# Fitting a minibinder to a bacterial DUF695 domain

A loop histidine, right next to a tyrosine, offers a binder something specific on this bacterial DUF695 domain-containing protein: a hydrogen bond to the edge of a strand. Our starting design is a 71-residue minibinder. Every structure and effect here is a model's prediction, untested by experiment.

Target sequence: MQKRYEIFADYHQFYLWDHGAMPDAALDYSEDDLRRRVKTAPFLVVIQPERNMSVPVELDILDGPPDEALDLWDHVVEASLDLPSGRLEIHECTGGSIDILSVAPATYRVRACFGGLGTLTDDRLDGEDHYRLVLWPAPAAPLAVIKQFAGAR

Starting binder: MKTVKVEDPEVVDNPFIQSLEDAGLIEDIEIIYDEDDNIKSVKVTLKSGIELYFPVEEKDGEYFLNGLKIK

In silico complex, binder last:
């Protein structure tokens, strides 16, 4: 399954969560959360785009792990997301629900890929930053930064 | 583009910025102006060097950060 969205990343964030769990995305972020650009909580993965603007997001749901394409991306993080309701919700911080997708109830690995991070204007309001989220069924694993963007701002 | 350092963080009354301030993470808060002296954005610099930019929307002579009025 593949979906494409334009997501307004208010407060530099949007959410993937289990619709049935109705998790609460707290605003108490650590500096490590910001550096990793991904935060997790029970039934929730927070994605943190570079721009507090509308950004393009591709969502792929696969049967197994994706092929490695790390040289196309500036920053790559893997997290885990429990979807016991089988309803994956994509949700803006302030703008509400974007979509609710029916998936097999399971634990999913989430790979968050951040591209075009070096293309932003000096004020970081405009640019060609783009995002891909890949989900596949897998046992939970600790959050891991697979590729860290080394550029300033 | 012109920037002005914020001496009093209450000028930018924003719960996300406040949570970073309460955690002691903020080094600097700056208001960025466009060429016509309108507020364009707010820049938050953390002690680590991380920079976060927040767009400012103008509506009817008032400024809004993430939908919250600032002054």
């Amino acid at each position: 399954m593949q979906k494409r969205y334009e997501i307004f990343a208010d407060y530099h964030q949007f959410y993937l969560w289990d619709h049935g769990a109705m998790p609460d995305a707290a605003l108490d972020y650590s500096e490590d959360d910001l550096r990793r650009r991904v935060k997790t909580a029970p039934f929730l993965v927070v994605i943190q785009p570079e721009r507090n603007m509308s950004v393009p997001v591709e969502l792929d749901i696969l049967d197994g792990p994706p092929d490695e394409a790390l040289d196309l991306w500036d920053h790559v993080v893997e997290a885990s997301l429990d979807l016991p309701s089988g309803r994956l919700e994509i949700h803006e911080c302030t703008g509400g629900s974007i979509d609710i997708l029916s998936v097999a109830p399971a634990t999913y690995r989430v790979r968050a890929c951040f591209g075009g991070l070096g293309t932003l204007t000096d004020d970081r309001l405009d640019g060609e930053d783009h995002y891909r989220l890949v989900l596949w069924p897998a046992p939970a694993a600790p959050l891991a930064v697979i590729k860290q963007f080394a550029g300033a701002r | 583009m012109k920037t002005v350092k914020v001496e009093d963080p209450e000028v930018v009354d924003n719960p996300f910025i406040q949570s970073l301030e309460d955690a002691g993470l903020i080094e600097d808060i700056e208001i960025i102006y466009d060429e016509d002296d309108n507020i364009k954005s707010v820049k938050v610099t953390l002690k680590s060097g991380i920079e976060l930019y927040f767009p400012v929307e103008e509506k009817d002579g008032e400024y809004f950060l993430n939908g919250l009025k600032i002054k």

That histidine is the target's His12, and it bonds to the backbone of the binder's fourth strand. The binder's first helix lies against target Tyr11, Leu27 and Tyr29. Each mutant is compared with the baseline, the best design so far, and all mutations are in the binder.

## 1. Is the V12L, Y53R mutant predicted to be a stronger binder?

Yes, the prediction is stronger binding. Binder Arg53 keeps the tyrosine's backbone bond to target His12 and its packing on Asp123 and Arg124, then adds a hydrogen bond to Asp123's backbone and contact with Leu125. A long, positive side chain plausibly suits this acidic loop. Binder loop position 12 makes no steady contact either way, though V12L could contribute indirectly. Both mutations join the baseline.

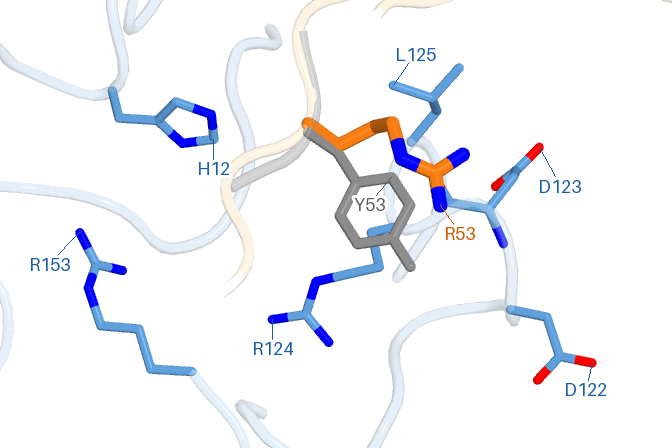
Y53R by target His12, Asp123, Arg124 and Leu125, with the old side chain gray, the new one orange and target residues blue. Each close-up shows one of several predicted models, with close polar atoms joined by dashes; only those that persist from model to model count as bonds in the text.

## 2. If built, would the F16T, S19D mutant beat the baseline?

Probably not; it is predicted to fall far short, with no reliable bound structure. In the binder's helix, Phe16 covers target Tyr11 and Tyr29, while Ser19 bonds to the backbone of target Leu27. Threonine offers much less hydrophobic surface, and aspartate brings charge near target Asp28. Either could be responsible.

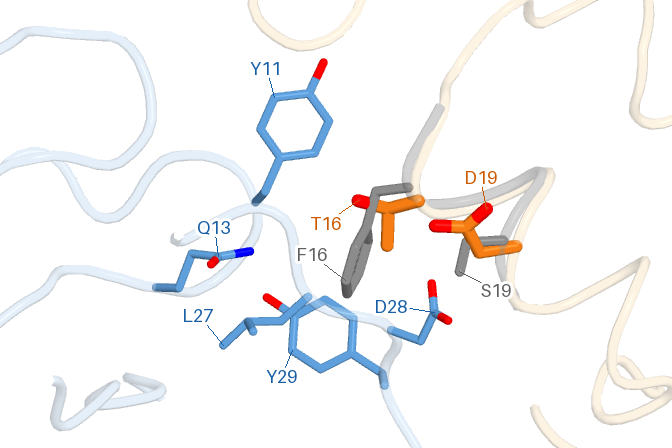
F16T and S19D with target Tyr11, Leu27, Asp28 and Tyr29.

## 3. Do S19V and I50D strengthen predicted binding?

No, predicted binding gets weaker. Binder Val19 cannot make serine's hydrogen bond and only grazes target Leu27 and Tyr29. On the fourth strand, Asp50 keeps isoleucine's contact with target Arg153 but loses Arg35. Binder Ser48 also lets go of target Glu31, so lost hydrogen bonds may explain the drop.

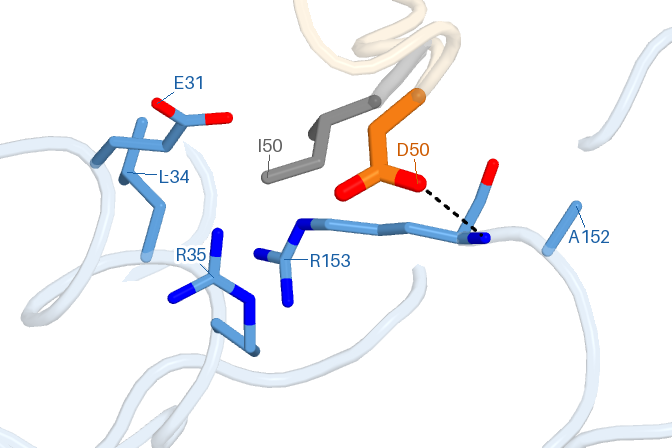
I50D with target Glu31, Arg35 and Arg153.

## 4. Does predicted binding survive E51Q and L52Y intact?

No, it weakens in the model. Neutral Gln51 keeps the binder strand's backbone bond to target Arg153 but gives up glutamate's salt bridge and packing with Arg124. Binder Tyr52 reaches beyond target His12 to Leu34 and Arg153, yet that extra coverage apparently falls short. Binder Ser48 also loses its backbone bond to target Glu31.

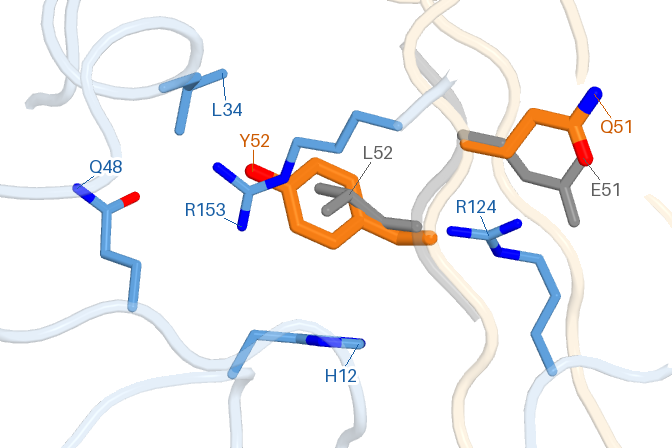
E51Q and L52Y with target His12, Leu34, Arg124 and Arg153.

## 5. Should we expect the I32V, L68K mutant to bind better or worse?

Better; predicted binding improves. Position 32, on the binder's second strand, has no steady target contact before or after. In a binder loop, Leu68 only brushes target Tyr11, and lysine makes no lasting contact. The contacts don't explain this gain, but both mutations are carried forward.

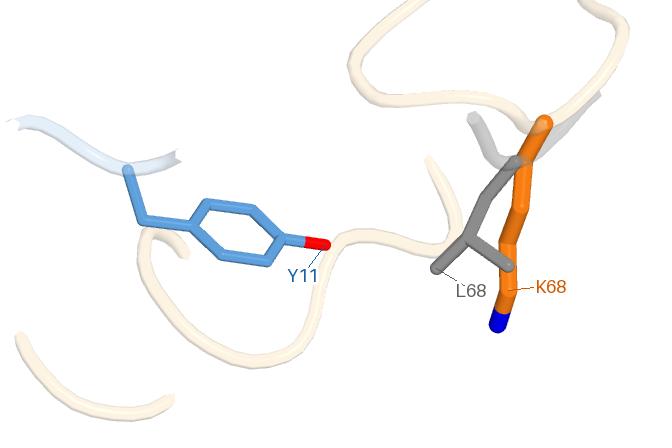
L68K beside target Tyr11.

## 6. Is the L25M, P55V mutant predicted to be a stronger binder?

No, it comes out far weaker in the model. Binder Met25 rests more firmly on target Ser30 and Glu31 than the loop's leucine does. Binder Val55 keeps proline's contacts with target Met53 and Leu125 but loses Asn52. Proline's rigid ring may help shape this end of the strand, though the paired mutations leave that open.

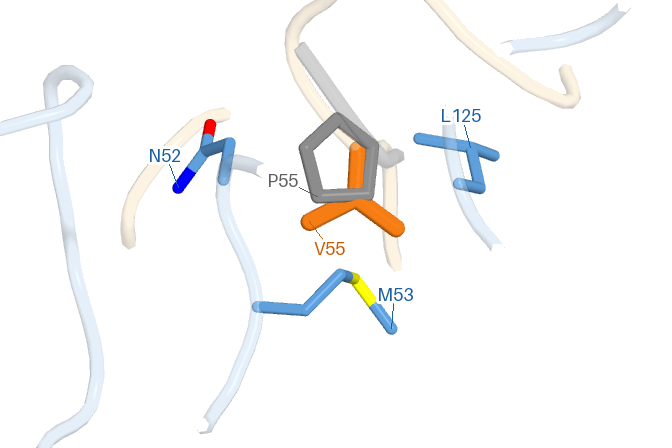
P55V with target Asn52, Met53 and Leu125.

## 7. If built, would the F54L, N66I mutant beat the baseline?

Probably not; it is expected to fall short. Binder Phe54 touches target Tyr11 and His12, whereas leucine reaches only Tyr11. Binder Ile66 cannot reproduce asparagine's hydrogen bonds from its loop to target Asp10 and Asn52, and settles against Phe8. A new bond from binder Asn14 to target Tyr11 apparently doesn't compensate, and both binder prolines at the interface lose some packing.

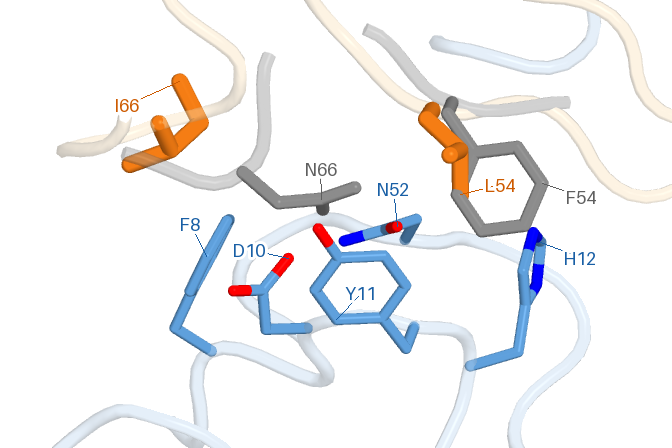
F54L and N66I with target Phe8, Asp10, Tyr11, His12 and Asn52.

## 8. Do L46V and I50D strengthen predicted binding?

No, predicted binding gets much weaker. Shortening Leu46 on the binder's third strand removes a light touch on target Glu31. Binder Asp50 gains a hydrogen bond to target Arg153's backbone, but binder Glu51 loses its own, and the Ser48 side chain releases target Glu31. As in mutant 3, aspartate here coincides with disrupted neighboring bonds.

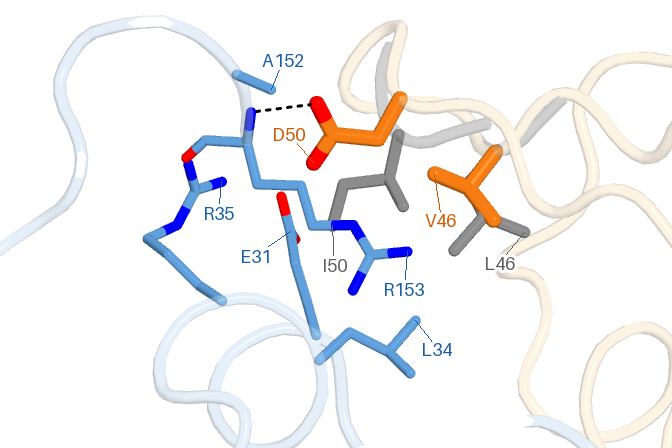
L46V and I50D with target Glu31, Leu34 and Arg153.

## 9. Does predicted binding survive E51W and N66I intact?

No, the model has it weakening. Binder Trp51 still lies against target Arg124 and bonds to it through the backbone, but the backbone link to Arg153 goes. Binder Ile66 touches target Phe8 and Asp10, again without asparagine's hydrogen bonds. Hydrophobic bulk seems a poor trade for these polar contacts.

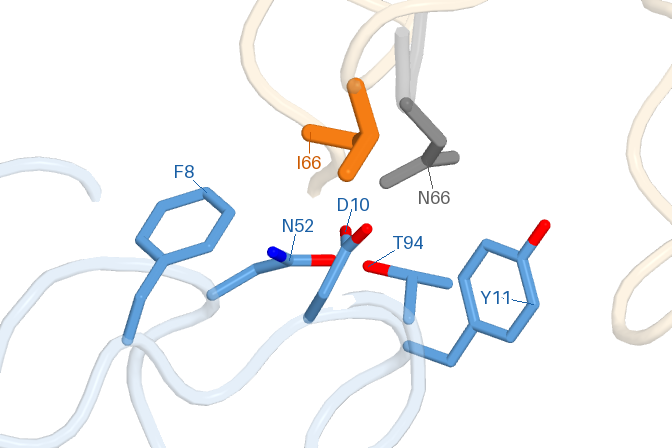
N66I with target Phe8, Asp10, Tyr11 and Asn52.

## 10. Should we expect the E51P, L52I mutant to bind better or worse?

Worse; predicted binding drops steeply, and the model finds no convincing placement. In the baseline, binder Glu51 pairs backbones with target Arg153, and binder Leu52 rests on target His12. Proline lacks a backbone NH and tends to disrupt strands, while isoleucine branches closer to the backbone than leucine. Either might spoil the fit.

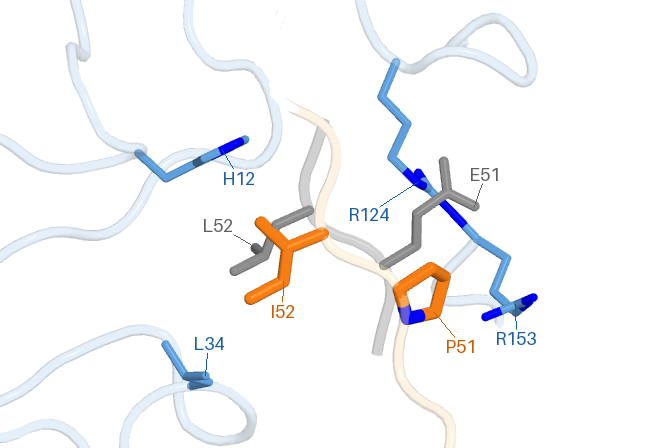
E51P and L52I with target His12, Arg124 and Arg153.

## 11. Is the L25Y, E51Y mutant predicted to be a stronger binder?

No, it is predicted to be far weaker. Binder Tyr25 leans more heavily on target Ser30 and Glu31. Binder Tyr51 preserves glutamate's contacts and adds a hydrogen bond to target Arg124, while binder Ile50 picks up target Arg35. These gains don't explain the result, though losing a negative charge between two target arginines may matter.

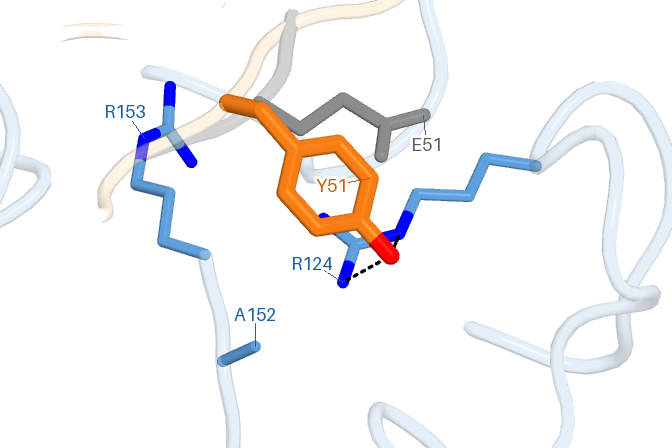
E51Y with target Arg124 and Arg153.

## 12. If built, would the L20I, I50Y mutant beat the baseline?

Probably not; the model puts it behind. In the binder's helix, Ile20 keeps leucine's faint touch on target Leu34 but loses Tyr29. Binder Tyr50 leaves target Arg153 and hydrogen-bonds to target Arg37 and Glu50. The price may be the bonds lost nearby, from binder Ser48 to target Glu31 and binder Glu51 to target Arg153.

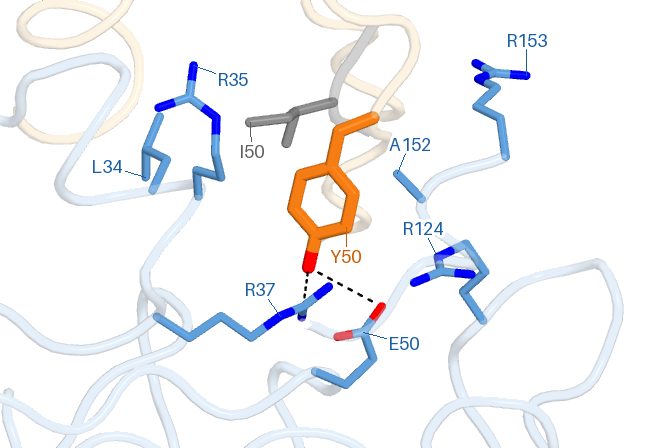
I50Y with target Arg37, Glu50, Ala152 and Arg153.

## 13. Do L25A and L52F strengthen predicted binding?

No, predicted binding falls sharply. Binder Ala25 gives up leucine's light contacts with target Tyr29, Ser30 and Glu31. Binder Phe52 adds target Leu34 to its His12 contact, but neighboring Glu51 loses its backbone bond to target Arg153. These modest changes don't readily account for so large a drop.

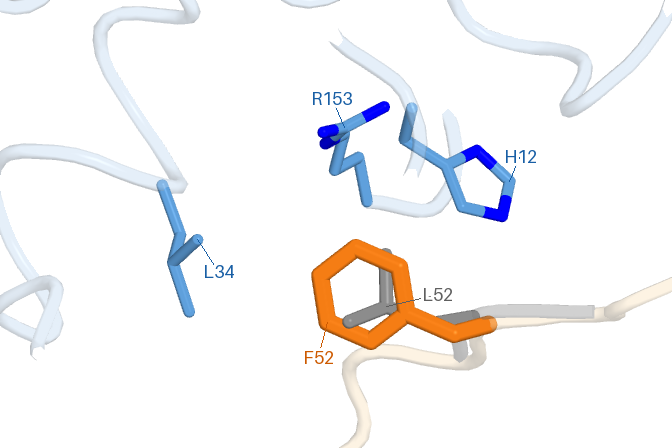
L52F with target His12, Leu34 and Arg153.

## 14. Does predicted binding survive L46Q and L52I intact?

No, it is predicted to weaken greatly, and no trustworthy complex emerges. Glutamine puts a polar group where binder Leu46 grazes target Glu31 and Leu34. Isoleucine again reshapes the binder side chain facing target His12. Both L52I mutants lack a reliable structure, which casts suspicion on that mutation without isolating it.

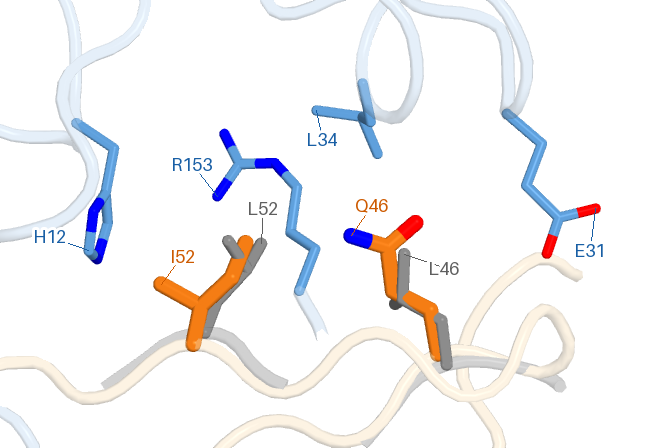
L46Q and L52I, laid onto the baseline's pose, with target His12, Glu31 and Leu34.

## 15. Should we expect the I50L, F54A mutant to bind better or worse?

Much worse, by the model's estimate. Binder Leu50 adds target Leu34 to its Arg153 contact, although binder Glu51 loses its backbone bond there. Binder Ala54 abandons target Tyr11 and His12, only skimming Asn52 and Leu125. Together with mutant 7, this suggests that the two target rings favor a large aromatic partner.

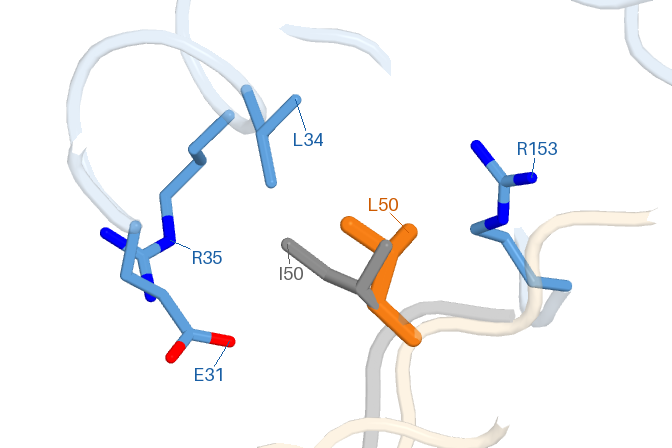
I50L with target Leu34, Arg35 and Arg153.

## 16. Is the L52F, R53L mutant predicted to be a stronger binder?

No, its predicted binding is far weaker. Binder Phe52 spreads from target His12 onto Leu34 and Arg153. Binder Leu53 retains the backbone bond to target His12, but loses arginine's bond to Asp123 and its reach to Leu125. Binder Glu51 also slips off target Arg124. This fits the idea that the acidic loop favors arginine.

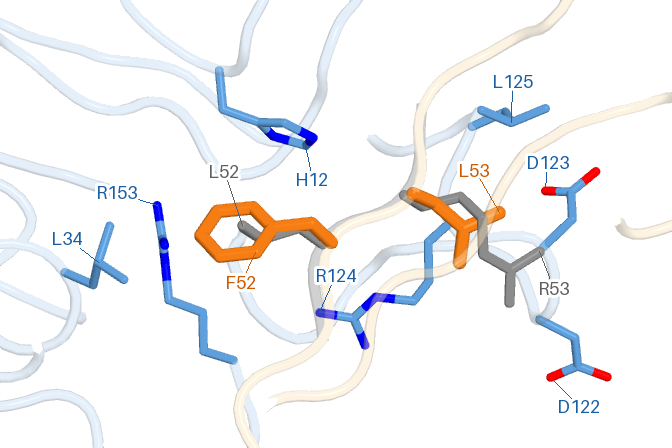
L52F and R53L with target His12, Leu34, Asp123, Arg124 and Leu125.

## 17. If built, would the I50K, L52F mutant beat the baseline?

Probably not; they are predicted to be about even, so the baseline stays. Binder Lys50 trades packing on target Arg153 for a position near the like-charged Arg37. Binder Phe52 again covers target His12 and Leu34, and the backbone bond to Arg153 disappears. The contacts don't explain the tie. It does hint that L25A and R53L drove the earlier L52F losses, unless lysine compensates here.

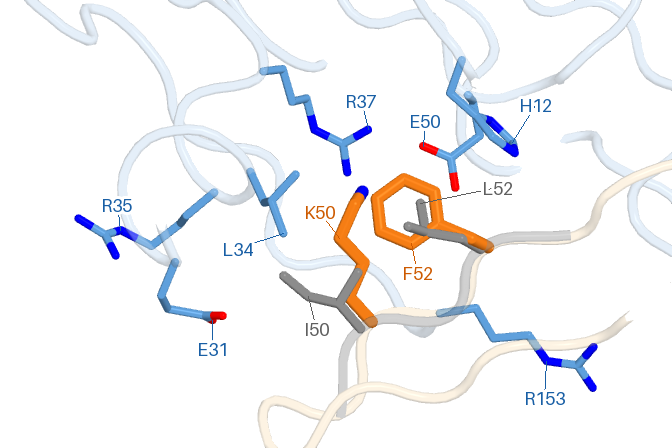
I50K and L52F with target His12, Leu34, Arg37 and Arg153.

## 18. Do F16M and P55H strengthen predicted binding?

No, computed binding gets far weaker. Binder Met16 reaches the same target tyrosines as phenylalanine, Tyr11 and Tyr29, and binder Ser19 gains contact with target Asp28. Binder His55 keeps target Met53 and Leu125 but loses Asn52, just as valine does. That repetition points toward the missing proline, although methionine's flexibility could also cost something.

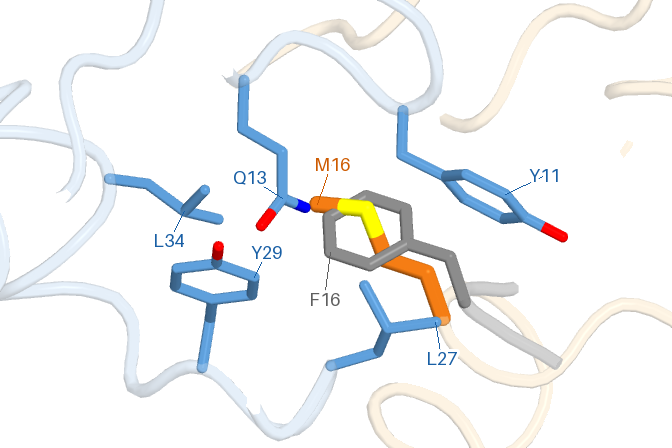
F16M with target Tyr11, Leu27 and Tyr29.

## 19. Does predicted binding survive F16I and L20F intact?

Yes, and the prediction improves. Binder Ile16 keeps target Tyr11 and Tyr29 and adds Leu27 and Asp28. One helical turn along, Phe20 presses on target Tyr29, Ser30 and Leu34, where leucine makes only glancing contact. Binder Leu46 and Ile50 also settle onto target Glu31, and binder Leu52 onto target Leu34. Moving the aromatic bulk along the helix seems to seat the binder more snugly, though the credit belongs to the pair. Both mutations are kept.

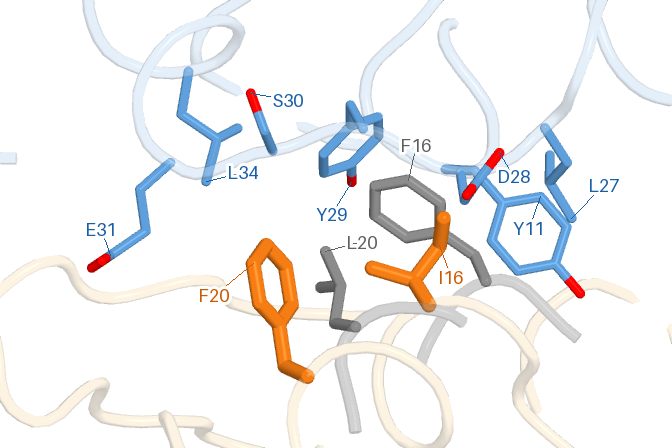
F16I and L20F with target Tyr11, Leu27, Asp28, Tyr29, Ser30 and Leu34.

## What this target wants from a binder

Mutant 19 is the best design overall, carrying V12L, F16I, L20F, I32V, Y53R and L68K. It is predicted to bind far better than the starting design, with a confidently modelled interface.

Final binder: MKTVKVEDPEVLDNPIIQSFEDAGLIEDIEIVYDEDDNIKSVKVTLKSGIELRFPVEEKDGEYFLNGKKIK

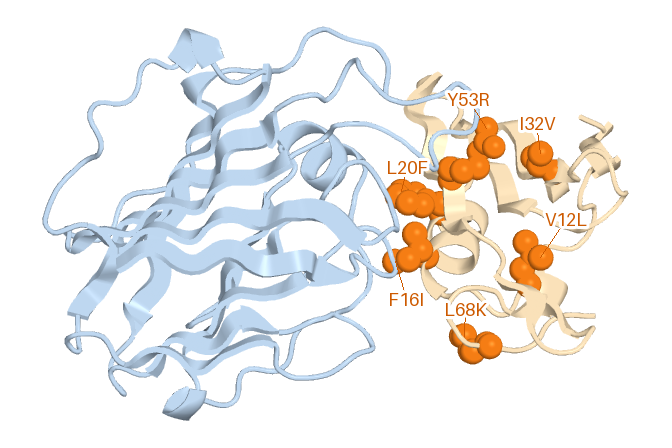
The final complex, with the target pale blue, the binder pale orange and the side chains changed from the start as orange spheres.

The predictions favor a hydrophobic helix face, with binder Pro15, Ile16 and Phe20 covering target Tyr11, Leu27, Tyr29 and Leu34. Around target Glu31, they favor binder Leu25 and Leu46 for packing and Ser48 for a hydrogen bond.

Along the binder's fourth strand, the preferred pattern is Ile50 against the target's helix, acidic Glu51 by target Arg124 and Arg153, and Leu52 on target Leu34. Binder Arg53 follows, bonding to target His12 and Asp123, then aromatic Phe54 against target Tyr11 and His12, and Pro55 against target Asn52, Met53 and Leu125. Binder Asn66 supplies a small amide for target Asp10 and Asn52.

Because the mutations come in pairs, individual preferences remain inferences. Still, the predictions argue against aspartate at binder position 50, isoleucine at 52, smaller side chains at 54, and replacing Leu25, Glu51 or Pro55. They also discourage trading the hydrogen-bonding side chains of binder Arg53 and Asn66 for hydrophobic ones.